# Fitting a minibinder to the loops of alkylmercury lyase

The site on this alkylmercury lyase from Actinomycetota poses a mixed chemical problem. Much of it is loop, where exposed backbone needs hydrogen-bond partners and small nonpolar side chains need cover from water. Acidic and basic residues lie nearby, so a binder must supply that cover without stranding a charge.

Target sequence: MDVRLLYFDGCTNWVMAEERLRSALAEVGHGDEPILRVRVETIEDAERLDFIGSPTILIDGTDPFASGTEQPALACRVFTTPDGRDGSPTVAQLVGVLS

Starting binder, 72 residues: GYYPRFEVERDDKGRAYLVVKVYDKNGNLKGTAIIPLDKKDVDNIPIEYKIEEDPPRVLPLRVNGKSYEILI

All structures and binding effects here are model predictions, and experiments could show otherwise.

At the start, binder I34 and L71 form backbone hydrogen bonds with target L74 and C76, respectively. Binder R15, R57 and E69 make salt bridges to target E47, D86 and R85, in that order. Each round makes substitutions in the working design, the best binder so far, and is compared with it.

## Round 1: P36V+E69F

P36V+E69F gives a poorer predicted binder. In strand 3, P36 rests against target I43 and E47; in strand 6, E69 touches target V78 and pairs with R85. Phenylalanine cannot supply that charge, but the variant has no reliable pose, and neither substitution can be singled out.

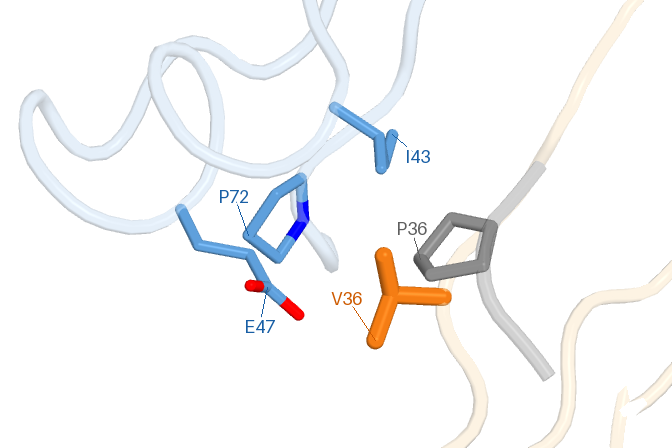
P36V beside target I43, E47 and P72, with the old side chain gray, the new one orange and target residues blue. Dashes in these pictures mark polar contacts in a single prediction; the discussion ignores those that don't recur across predictions.

## Round 2: E69P+I72Q

With E69P+I72Q, the design is inferior by the score, and its placement is uncertain. Binder I72 is a loop residue with no lasting target contact. Proline at 69 removes both the charge facing target R85 and a backbone NH, which may disturb strand 6.

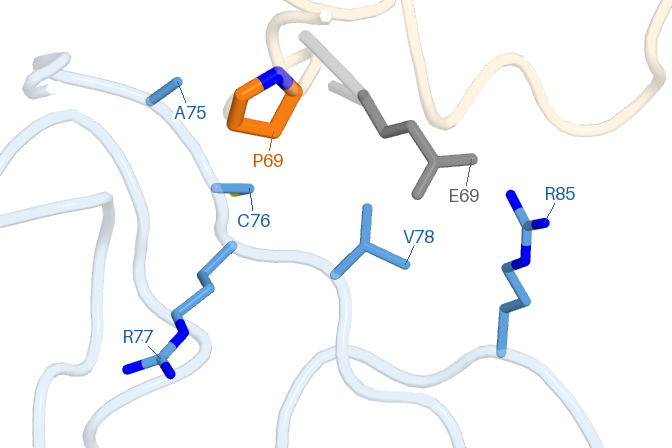
E69P, overlaid on the earlier design's pose, near target V78 and R85.

## Round 3: R57Q+L71I

The R57Q+L71I variant is a poorer predicted binder, with no dependable pose. Glutamine lacks the charge that loop residue R57 offers target D86. Isoleucine branches closer to the backbone than leucine and might fit less well against target C76 and V78.

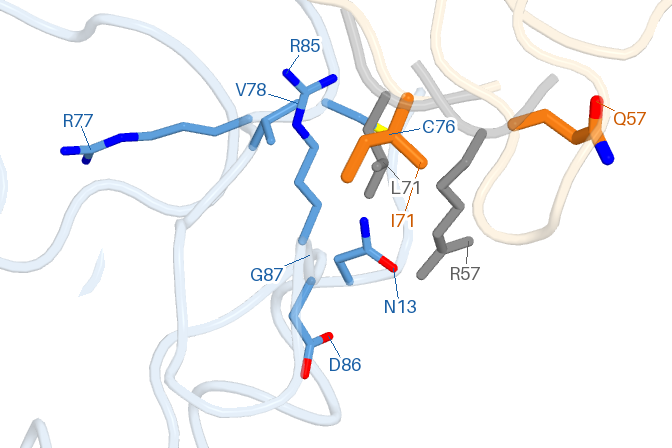
L71I and R57Q with target C76, V78 and D86.

## Round 4: R15K+L71E

R15K+L71E also proves inferior by the score. Lysine keeps the positive charge in strand 2, whereas glutamate replaces the leucine covering target C76 and V78. Burying an acid there is a plausible cost, though the model settles on no pose that could show it.

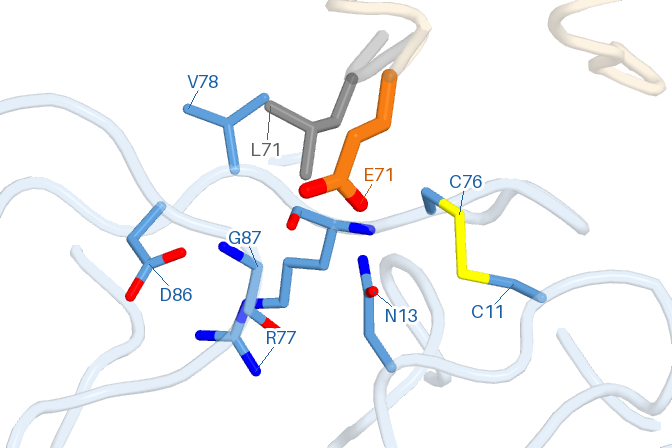
L71E, superimposed on the earlier design's pose, near target C76 and V78.

## Round 5: R15M+I34T

R15M+I34T is about level by the score, so the working design stays. Methionine gives up the salt bridge to target E47, while threonine keeps both the backbone hydrogen bond and the packing with target L74. The salt bridge appears dispensable in this combination.

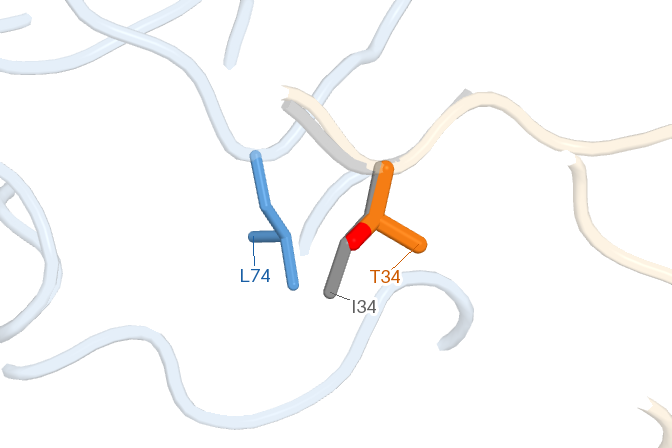
I34T beside target L74.

## Round 6: Y68N

Y68N leaves predicted binding essentially unchanged and is not kept. In strand 6, tyrosine lies against target Q71. Asparagine retains that contact and adds hydrogen bonds to Q71, including to its backbone. Binder I35 and P36 also gain contact with target Q71 and P72, respectively. These gains may simply offset the lost ring.

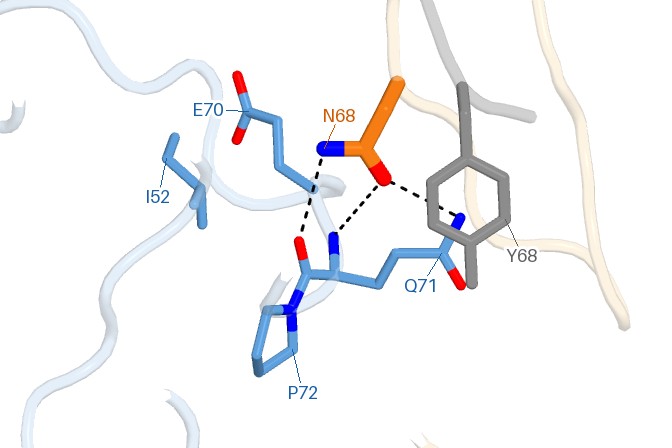
Y68N with target Q71 and P72.

## Round 7: I34D+R57S

A poorer predicted binder results from I34D+R57S, and it cannot be placed with confidence. Serine removes the charge paired with target D86, and aspartate brings one to the contact with target L74. That leucine may accept a neutral threonine more readily than an acid, but the two substitutions are not separated.

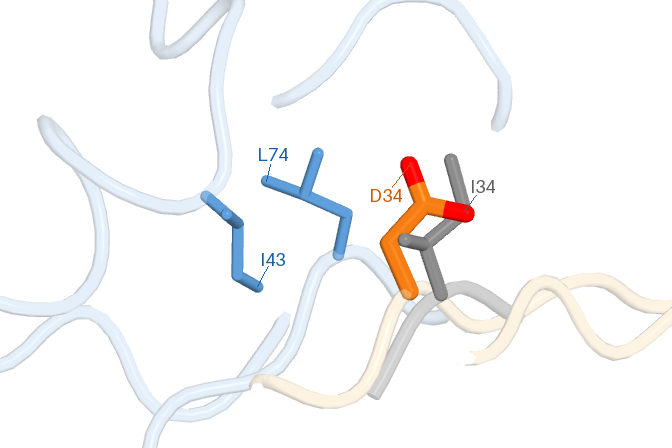
I34D near target I43 and L74.

## Round 8: A33Y+K66R

A33Y+K66R is inferior by the score and yields no trustworthy pose. In strand 3, A33 only grazes target L74 and A75; in strand 6, K66 leans on target Q71. Both replacements are larger, so crowding is one possibility.

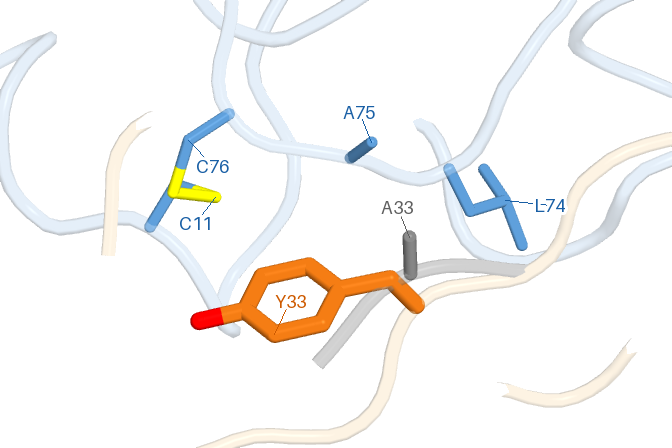
A33Y near target L74, A75 and C76.

## Round 9: R15Y+I35E

Combining R15Y+I35E makes a poorer predicted binder whose position is unresolved. Tyrosine cannot form the salt bridge to target E47, although round 5 tolerates that loss. Glutamate replaces a strand 3 isoleucine that brushes target A73, whose methyl group offers a charge no partner.

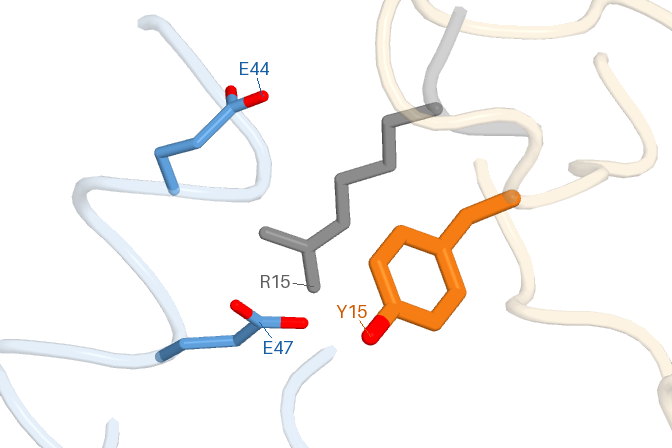
R15Y near target E44 and E47.

## Round 10: I35L+P46E

I35L+P46E gives a far better predicted binder and becomes the working design. Leucine packs against target A73, which isoleucine only brushed. Binder A33 and I70 now meet target A75, while P36 loses contact with target E47. Loop position 46 has no steady target contact before or after. A closer nonpolar fit is a reasonable explanation, but the credit belongs to the pair.

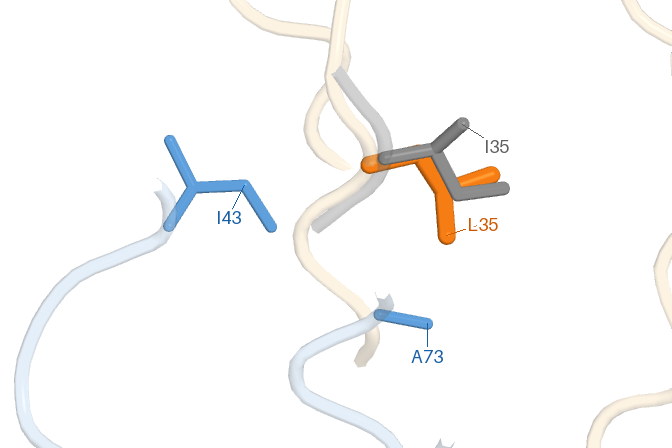
I35L with target I43 and A73.

## Round 11: T32M+E69Y

By the score, T32M+E69Y is far inferior, and no reliable pose emerges. T32, in strand 3, skims target G10, L74 and A75, where a long methionine may lack room. Tyrosine at 69 also removes the acid paired with target R85.

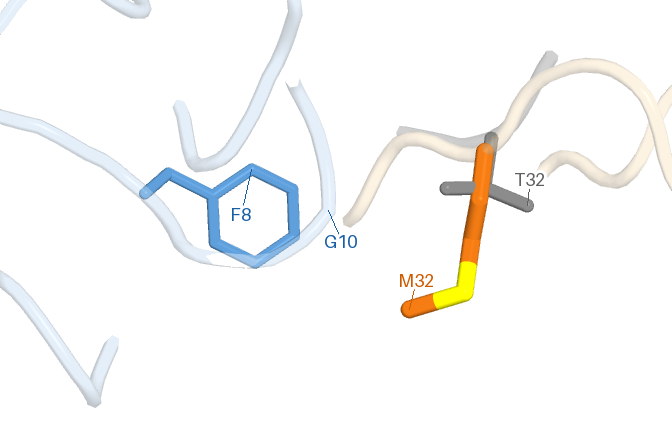
T32M near target F8 and G10.

## Round 12: R15H+Y68D

The R15H+Y68D design is a much poorer predicted binder, with an uncertain placement. R15 now bridges target E44 as well as E47, and Y68 covers target Q71 and A73. Histidine is shorter than arginine and mostly neutral, while aspartate trades a broad ring for a charge, so both contacts could suffer.

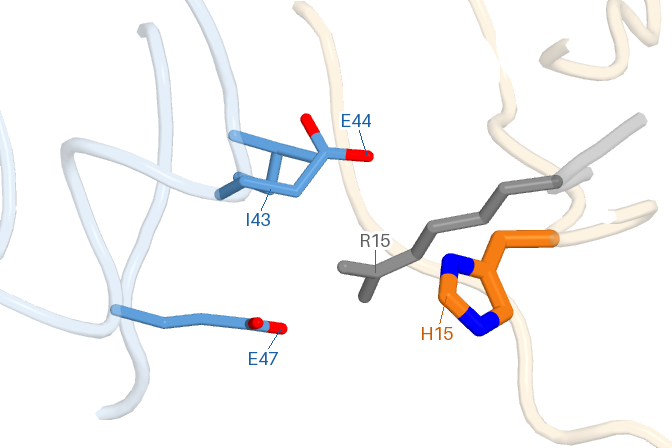
R15H near target I43, E44 and E47.

## Round 13: E69V

E69V alone is inferior by the score. Valine still packs against target V78 but cannot form the salt bridge to R85, and binder R57 loses its bridge to target D86. Nonpolar contact at 69 apparently does not compensate for these charge pairs.

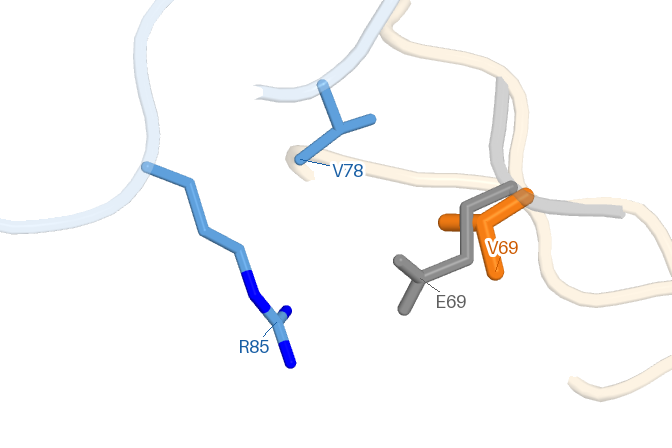
E69V with target V78 and R85.

## Round 14: T32V+I70V

T32V+I70V produces a far poorer predicted binder. Position 32 still only skims the target, while the shorter valine at 70, in strand 6, no longer reaches target A75. Binder A33 also loses A75, and L35 and Y68 lose target A73. The packing gained in round 10 is undone, suggesting that these small contacts support one another.

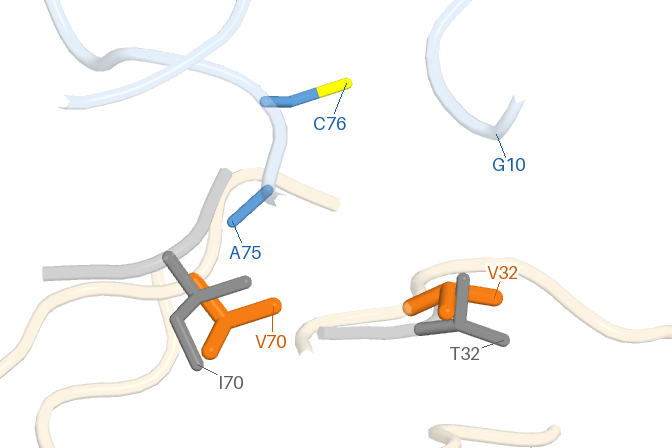
T32V and I70V near target G10, A75 and C76.

## Round 15: P60H

P60H is far superior by the score and is carried forward. In strand 5, proline has no lasting target contact, and histidine only brushes target R85. Elsewhere, binder E52 gains a salt bridge to R85 and P56 packs against it, while R57 loses target D86. The benefit is probably indirect, through a rearrangement around R85.

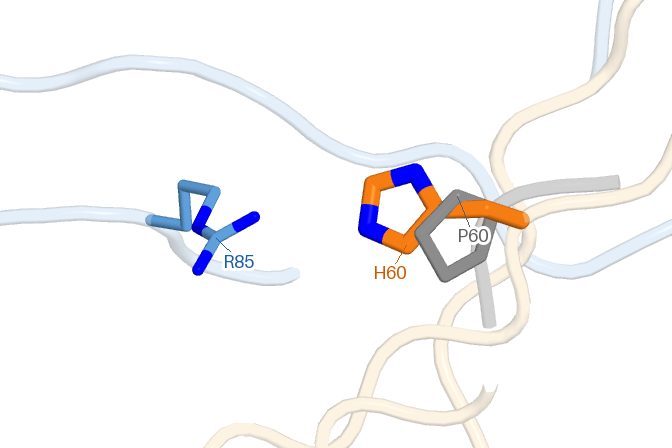
P60H beside target R85.

## Round 16: I34F+E69A

I34F+E69A is neither a better nor a poorer predicted binder, and is set aside. Phenylalanine keeps the contacts with target I43 and L74, including the backbone hydrogen bond, and also reaches F8. At this stage E69 only packs against target V78, as alanine does too. Binder R15 loses target E44. Gains and losses may cancel.

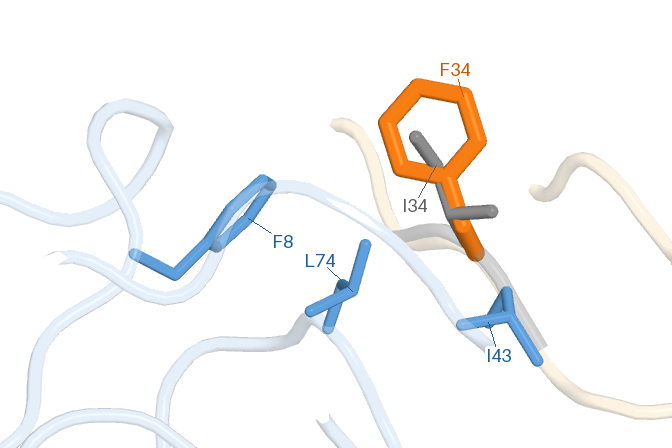
I34F with target F8, I43 and L74.

## Round 17: Y68S

With Y68S, the design is inferior by the score. Serine hydrogen-bonds to target Q71 but gives up the ring's packing on Q71 and A73. Binder P36 gains target P72, and R15 loses target E44. Unlike asparagine in round 6, serine may be too small to preserve the packing.

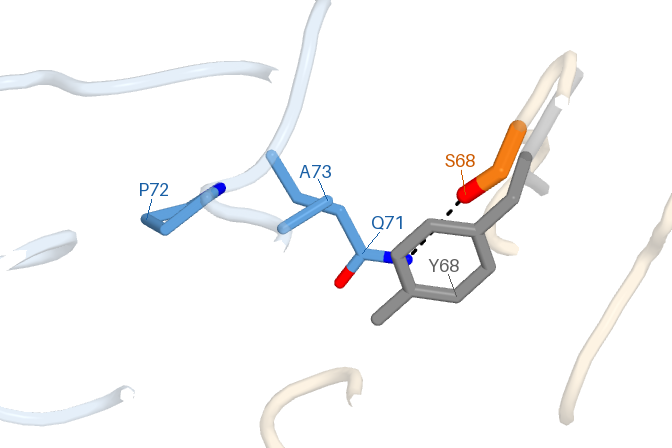
Y68S near target Q71, P72 and A73.

## Round 18: Y68A

Y68A likewise yields a poorer predicted binder. Alanine scarcely reaches target Q71 and loses A73. Binder K66 also leaves Q71, although P36 gains target P72. This supports the idea that position 68 needs enough bulk to lie against Q71.

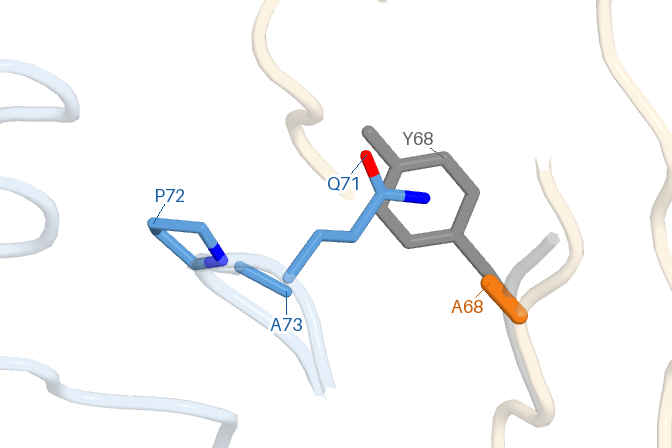
Y68A near target Q71, P72 and A73.

## Round 19: I34F+D54G

I34F+D54G is a better predicted binder and is adopted. Phenylalanine again adds target F8 to its contacts with I43 and L74, while loop position 54 has no steady target contact as either residue. Binder K13 gains a salt bridge to target E44, against which R15 no longer packs, and E69 regains its bridge to target R85. The aromatic contact may help, but I34F is never tested alone.

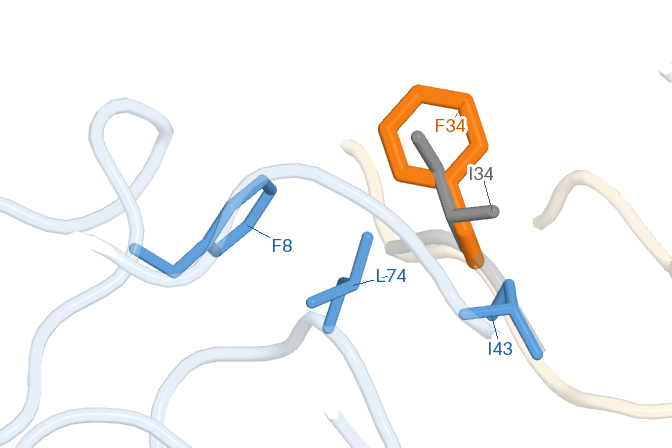
I34F against target F8, I43 and L74.

## The resulting design

The best design carries I34F, I35L, P46E, D54G and P60H. It is a far better predicted binder than the start, with a confidently modelled interface.

Final sequence: GYYPRFEVERDDKGRAYLVVKVYDKNGNLKGTAFLPLDKKDVDNIEIEYKIEEGPPRVLHLRVNGKSYEILI

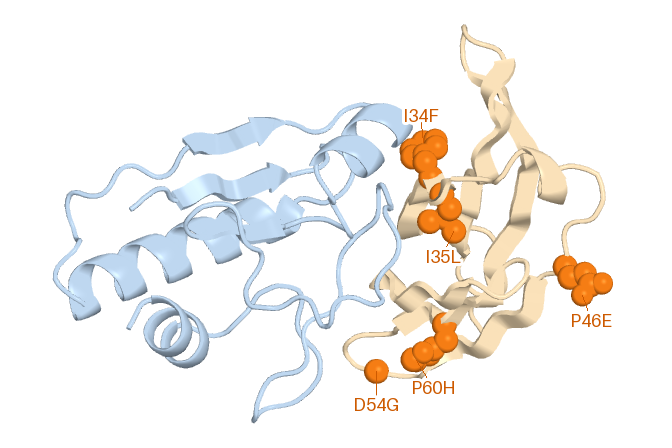
The final complex, with the target pale blue, the binder pale orange and the side chains that differ from the start as orange spheres.

## What this target wants

The predictions favor two strands that hydrogen-bond to the target's loop backbone, from binder position 34 to target L74 and from 71 to C76. Nonpolar side chains fill in around them: F34 against target F8, I43 and L74, L35 against A73, A33 and I70 against A75, and L71 against C76 and V78. Position 68 needs enough size to pack on target Q71. Tyrosine serves, as does asparagine in the starting design.

Around this core, the favored design holds target R85 with the acids E52 and E69 and with packing from P56 and V58, an arrangement apparently helped by histidine at 60. Basic K13 and R15 meet target E44 and E47, though R15 can be replaced in at least one combination. The bridge from R57 to target D86 appears expendable.

The single substitutions argue against serine or alanine at 68 and valine at 69. With less certainty, the paired ones argue against acids at 34, 35, 68 or 71, bulkier residues at 32 or 33, rings at 69, and a shorter side chain at 70.